# Nanobody design against GADD45 beta

The target is bovine growth arrest and DNA damage-inducible protein GADD45 beta: MTLEELVACDNAAQKMQTVSAAVEELLVAAQLQDRLTVGVYESAKLMNVDPDSVVLCLLAIDEEEEDDIALQIHFTLIQSFCCENDIDIVRVSGMQRLAQLLGEPAETQGTTEARDLHCLLVTNPHTDTWKSHGLVEVASYCEESRGNNQWVPYISLQER

The starting nanobody binder, numbered sequentially along its chain: QVQLVESGGGLVQAGGSLRLSCAASGFTSGAIAMGWYRQAPGKEREFVAAIIEIRGSTYYADSVKGRFTISRDNAKNTVYLQMNSLKPEDTAVYYCAVYGTSESSSGRYRWYWGQGTQVTVSS

This is the structural model for those sequences.
Amino acid sequence: MTLEELVACDNAAQKMQTVSAAVEELLVAAQLQDRLTVGVYESAKLMNVDPDSVVLCLLAIDEEEEDDIALQIHFTLIQSFCCENDIDIVRVSGMQRLAQLLGEPAETQGTTEARDLHCLLVTNPHTDTWKSHGLVEVASYCEESRGNNQWVPYISLQER
Amino acid sequence: QVQLVESGGGLVQAGGSLRLSCAASGFTSGAIAMGWYRQAPGKEREFVAAIIEIRGSTYYADSVKGRFTISRDNAKNTVYLQMNSLKPEDTAVYYCAVYGTSESSSGRYRWYWGQGTQVTVSS
């Protein structure tokens, strides 16, 4: 490995840490303000009903789940829809961290059930007043990735 | 045991100021988000402001942006809400909210709520 390759690896690792923290902050912020839709089924429903409200889609999967054909089919459909509607989309790994971050659902009924975390939608209702520091950063990452022909860039969440 | 102790509520005239505080204790990993919600009679609880500890970013509801400022004491799990230019529509019970964990083995974040402090803004 050359010195130039070592420097490039270090820069990529620093960028991943930066965008990873932005995603975590964004997800917590979205959940705090009821701007997060969770689940493959629930996300598909929202995209069909009100796609204009969706500002970011996250497809979450770890290596252990890559052989799940049904999940991959759903991911392909969601990815195609996001591309057609100019919705920024990222792939995320680190399902344990994701579950930690989003662990408690809304307590409207006083019960807690495991949610499907494989697809998450961040929404901005038509009031158009919400700001997220993390959303701006993730959107920039998506734009840079498209310039490098990576239409669904990858983000790795790490345990803290 | 997790405890949230709120203070600073009261009666104030429109245009006045109040400062709410919330001291949080009993978290094993500390809080990942700390903030305030409010509930007026007959209405749903609504988001007011929060700090997200991951990057220290602050968030505000549109109705309070520019008038309220959230801050924290980094050495203590204490969050403050400075409320300026108060309006009668700000009248509500204000609840401290903390998203965190009290047990090191749980791994999942949970919501913790204070008992609420009444803020009343007279015209």

Every structure and outcome here comes from computer prediction, with no binding measured.

## Contacts across the CDR loops

Q: What does Arg55Thr do in the binder's CDR2?

A: Predicted affinity falls sharply, and the starting design remains the baseline. Arg55 lies against target Ala21, Ala22 and Glu25 and forms a salt bridge with Glu137. The mutant cannot be placed reliably on the target, perhaps because short, branched threonine lacks the reach to cover this helical surface.

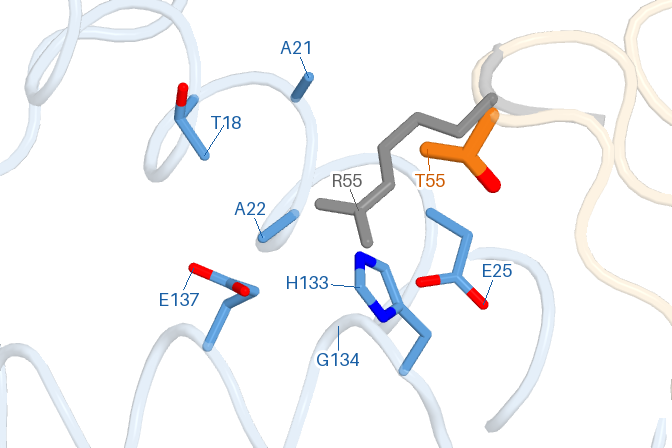
Arg55Thr near target Ala21, Ala22, Glu25 and Glu137, with the old side chain gray, the new one orange and target residues blue. In every panel, a dashed line is a polar contact in that particular model; only those that persist from model to model count as bonds in the text.

Q: How does the binder respond to Ile32Ala in CDR1 together with Ser102Pro in CDR3?

A: Predicted affinity rises, and both mutations enter the baseline. Ile32 grazes target Val28 and Leu101, while alanine grazes only Val28. Binder position 102 has no consistent target contact before or after, and binder Asp62 loses its hydrogen bond to target Thr129. Proline might stiffen the loop, but the contacts do not explain the gain, and neither mutation can be credited alone.

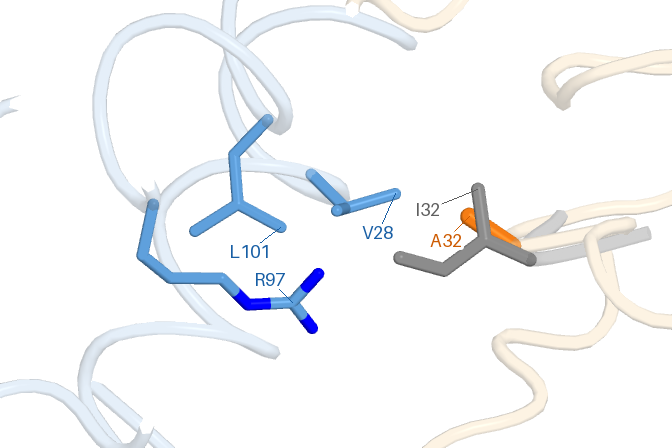
Ile32Ala beside target Val28, Arg97 and Leu101.

Q: What follows from Gly107Arg in CDR3?

A: The mutant becomes the baseline, with a rise in predicted affinity. Either residue hydrogen-bonds to target Gln100 through its backbone, and binder Tyr99 gains a bond to the backbone of target Leu102. The benefit may be indirect, with the less flexible arginine backbone helping to settle the loop.

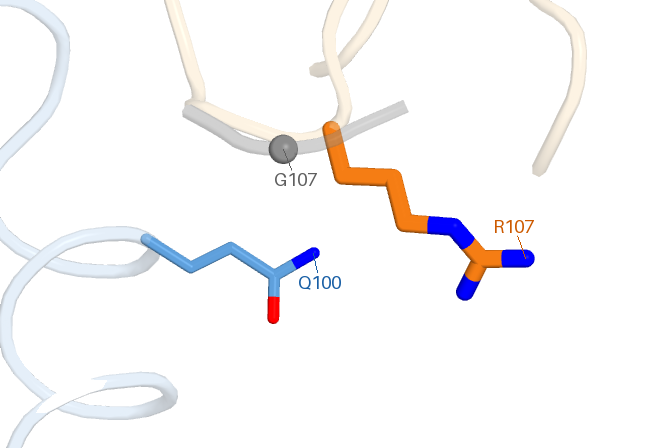
Gly107Arg next to target Gln100.

Q: How does Tyr59Trp in CDR2 fare?

A: Predicted affinity drops steeply, so the baseline stands. Tyr59 hydrogen-bonds to target Glu25 and the His133 backbone, and touches Ala29, Trp130 and Ser132. Tryptophan rests only on target Ala29 and Gln33, although binder Arg55 gains a salt bridge to Glu25. The larger double ring may be hard to accommodate here.

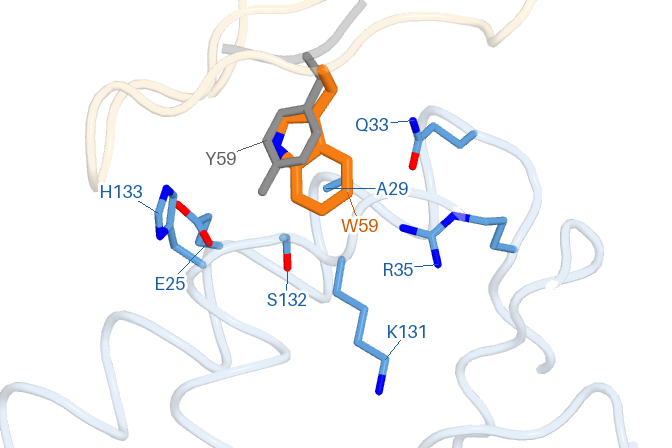
Tyr59Trp among target Glu25, Ala29, Gln33, Ser132 and His133.

Q: What happens when CDR3 carries both Tyr109Phe and Arg110Ile?

A: Predicted affinity falls, and neither mutation is kept. Phenylalanine still lies against target Gln100 and Leu101, but loses tyrosine's hydrogen bond to Arg97 and its backbone pairing with Glu104. Isoleucine gives up Arg110's contact with target Glu104, and binder Tyr99 loses its bond to target Leu102. The missing hydroxyl may matter, though this pair cannot isolate it.

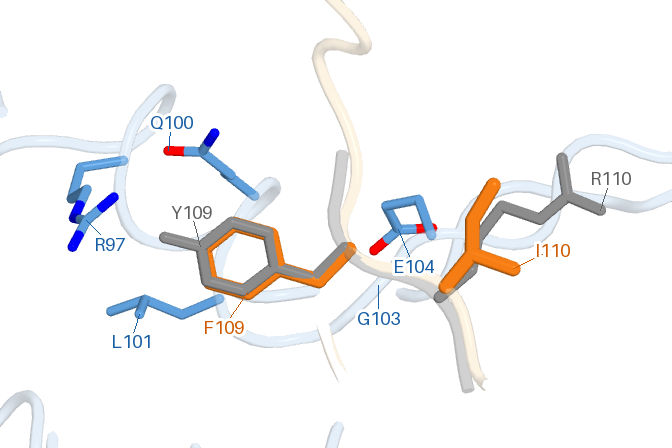
Tyr109Phe and Arg110Ile with target Arg97, Gln100, Leu101 and Glu104.

## The target's Leu32 and Leu101 patches

Q: What is the effect of Ala50Leu in CDR2?

A: The result is a fall in predicted affinity, and alanine stays. Both side chains touch target Leu32, but in the mutant, binder Phe47 and Ile52 lose contact with it. New contacts elsewhere, with target Val28 and His133, do not compensate. The extra bulk probably crowds neighbors that already cover this spot.

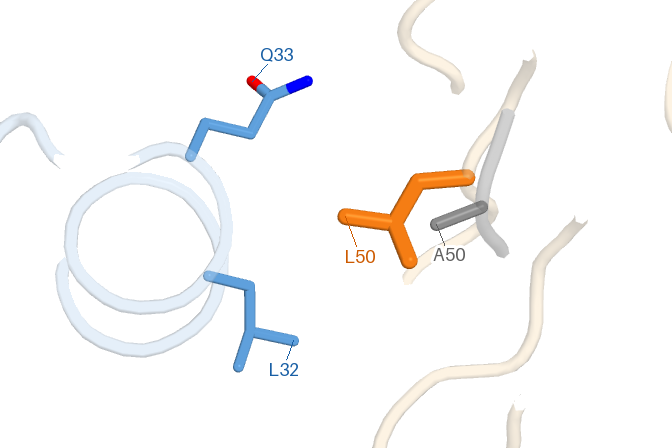
Ala50Leu facing target Leu32 and Gln33.

Q: What comes of Trp111Phe in CDR3?

A: Predicted affinity rises, making this mutant the baseline. Phenylalanine keeps tryptophan's contact with target Leu32. Binder Ile52 loses touch with that leucine, but binder Tyr99 now nestles against target Val28, Gln31 and Leu32. The smaller ring seems to preserve hydrophobic cover while leaving the tyrosine room to settle.

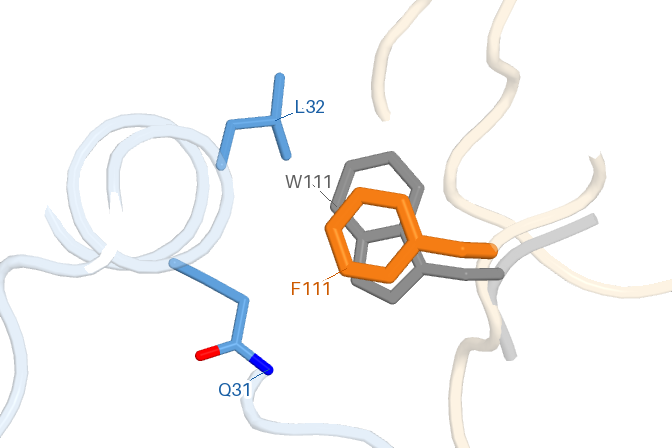
Trp111Phe beside target Gln31 and Leu32.

Q: Where does Tyr109Leu leave the design?

A: Predicted affinity falls a long way, and the mutation is dropped. Leucine keeps the backbone pairing with target Gln100 and the contact with Leu101. It loses the hydrogen bonds to target Arg97 and Glu104 and the packing against Gln100, and binder Ile54, Tyr99 and Arg108 also shed contacts. Since the earlier phenylalanine mutant suffers less, the flat ring probably matters, perhaps along with the hydroxyl.

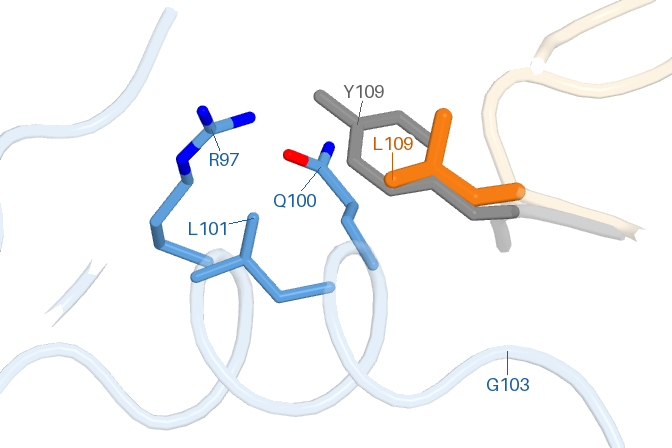
Tyr109Leu near target Arg97, Gln100 and Leu101.

Q: How does Ala50Glu play out?

A: A large fall in predicted affinity leaves the baseline unchanged. Alanine now only brushes target Leu32, whereas glutamate presses against it and hydrogen-bonds to Gln33. Binder Ala33 loses target Leu32, and binder Tyr99 loses its packing on Val28 and Gln31. Crowding, as with leucine, plus the cost of burying a charge probably outweighs the new bond.

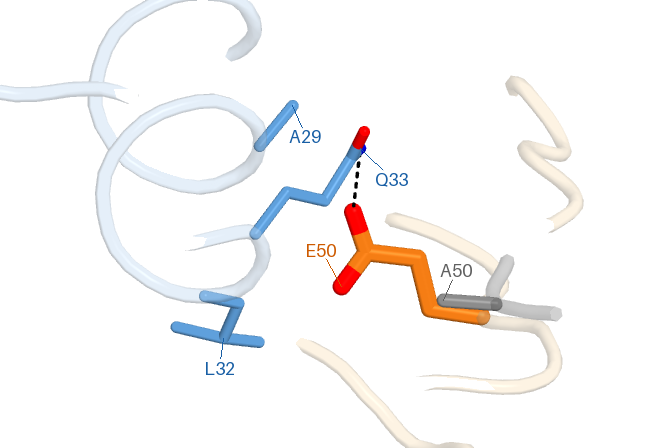
Ala50Glu with target Ala29, Leu32 and Gln33.

## The flanks near target Glu25 and Glu104

Q: What does Tyr59Ile do?

A: Predicted affinity holds about level, and the baseline keeps tyrosine. Isoleucine touches target Ala29 and Gln33, giving up the hydrogen bonds to Glu25 and Ser132. New bonds from binder Arg55 to target Glu25 and from binder Ser105 to target Gln100 may offset this. Tryptophan touches the same target residues yet fares much worse, which points to its bulk more than to the lost hydrogen bonds.

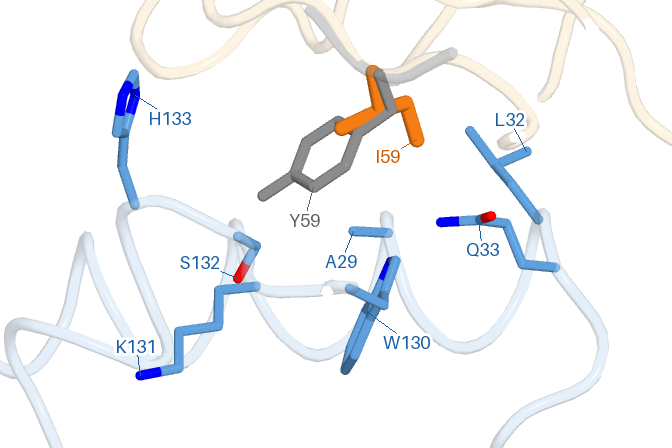
Tyr59Ile among target Ala29, Gln33, Trp130 and Ser132.

Q: What about combining Arg55Met with Tyr59His?

A: There is little change in predicted affinity, and the pair is not adopted. Methionine lies against target Glu25 and His133, without arginine's salt bridge to Glu137. Histidine hydrogen-bonds to target Glu25 and Trp130 and still touches Ala29 and Ser132. The salt bridge thus looks dispensable in this combination, perhaps because methionine has the reach that threonine lacks.

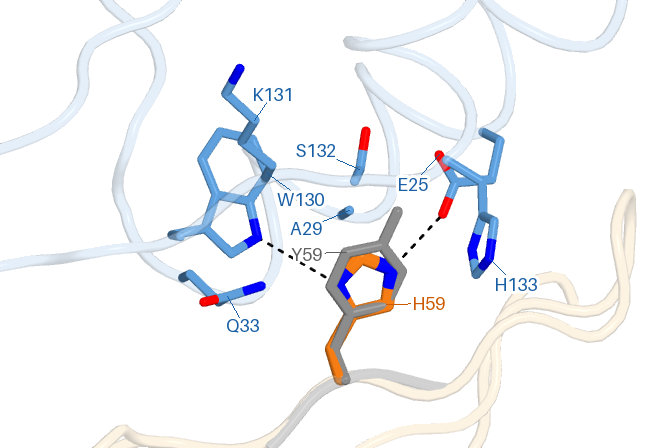
Tyr59His near target Glu25, Ala29, Trp130 and Ser132.

Q: How does the design take Arg110His?

A: Predicted affinity barely moves, so arginine stays. Histidine has no lasting target contact, which suggests that arginine's contact with target Glu104 contributes little. That makes Tyr109Phe the likelier cause of the earlier pair's decline, although isoleucine at binder position 110 is untested alone.

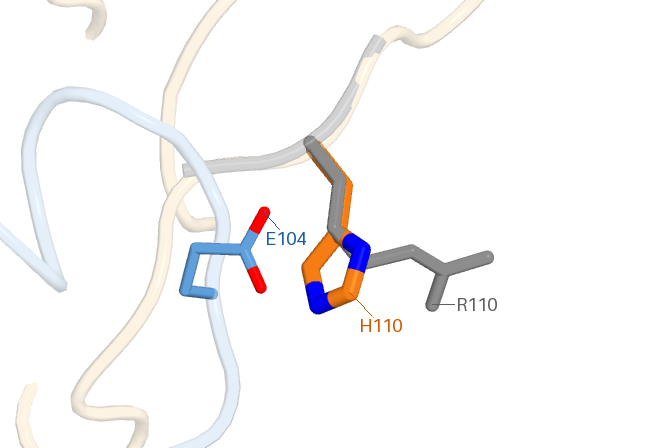
Arg110His beside target Glu104.

## CDR3 between the target's helices

Q: What results from Tyr99Gly?

A: Predicted affinity falls heavily, and the baseline is retained. Binder Tyr99 rests on target Val28, Gln31 and Leu32 while hydrogen-bonding to the backbone of Leu101, Leu102 and Gly103. The glycine mutant has no dependable modelled position on the target, probably because this link between two helices is gone.

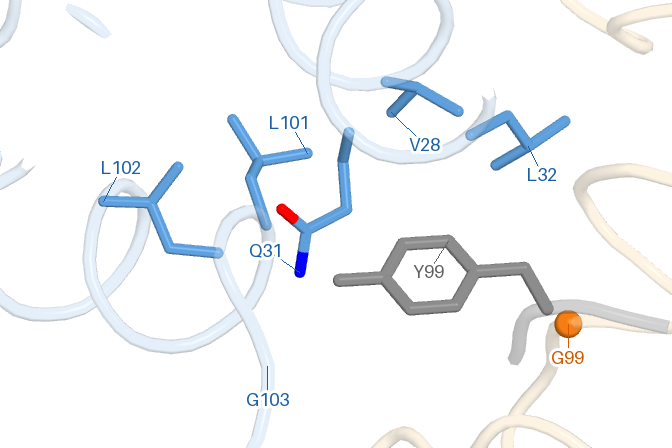
Tyr99Gly laid onto the earlier design's pose, with target Val28, Gln31, Leu32 and Leu101 to Gly103.

Q: What is the outcome of Tyr99His?

A: Predicted affinity falls, and tyrosine remains. Histidine keeps the hydrogen bond to the target's Leu101 backbone, but loses those to Leu102 and Gly103 and the packing on Val28, Gln31 and Leu32. A smaller polar ring apparently does only part of the job.

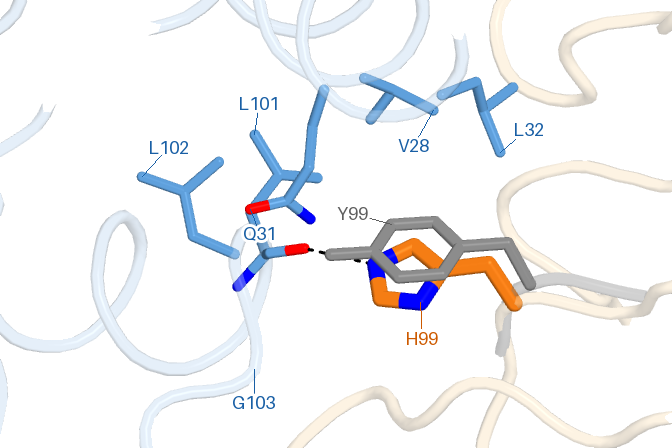
Tyr99His among target Val28, Gln31, Leu32 and Leu101 to Gly103.

Q: How does Tyr99Thr compare with the baseline?

A: The fall in predicted affinity is large, and the mutation is discarded. As with glycine, no trustworthy binding arrangement emerges. Threonine has a hydroxyl, but is probably too short to reach the target backbone and has no ring to lay against the helix.

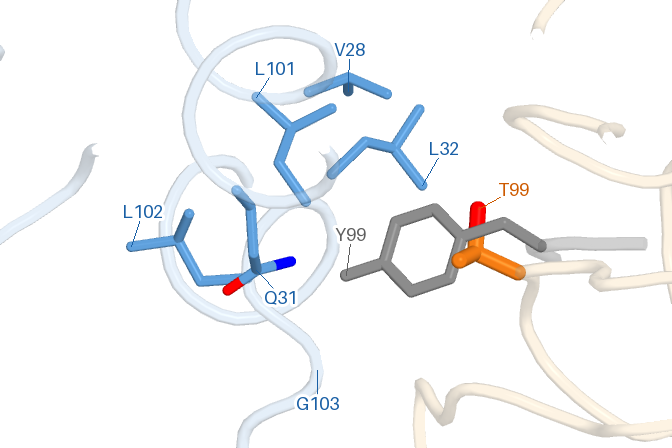
Tyr99Thr with target Val28, Gln31, Leu32 and Leu101 to Gly103.

## What this target wants

The best design carries Ile32Ala, Ser102Pro, Gly107Arg and Trp111Phe. Its interface is confidently modelled, and its predicted affinity is far above that of the start.

Its sequence is: QVQLVESGGGLVQAGGSLRLSCAASGFTSGAAAMGWYRQAPGKEREFVAAIIEIRGSTYYADSVKGRFTISRDNAKNTVYLQMNSLKPEDTAVYYCAVYGTPESSSRRYRFYWGQGTQVTVSS

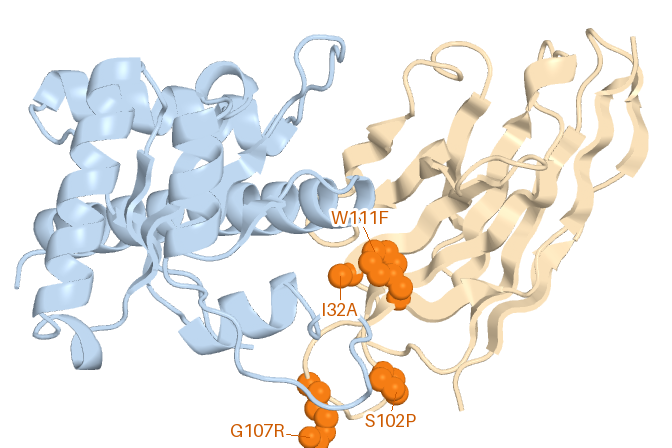
The final complex, with the target pale blue, the binder pale orange and side chains that differ from the start as orange spheres.

The predictions favor tyrosine at binder positions 99 and 109, where a ring can pack against the target while the side chain also forms hydrogen bonds. Tyr99 links the target's Val28 to Leu32 stretch with its Leu101 to Gly103 backbone, and Tyr109 engages target Arg97, Gln100 and Leu101.

Around target Leu32, they favor hydrophobic cover without crowding: alanine at binder position 50 and phenylalanine over tryptophan at 111. Binder position 55 appears to need a long side chain, though not necessarily a charged one. Position 59 accepts tyrosine or isoleucine, or histidine alongside Met55, and position 110 tolerates histidine. Arginine is preferred to glycine at 107, and Ala32 and Pro102 are supported only as a pair.

The changes to avoid in the binder, by these predictions, are smaller side chains at 99 or 109, bulk or negative charge at 50, threonine at 55 and tryptophan at 59.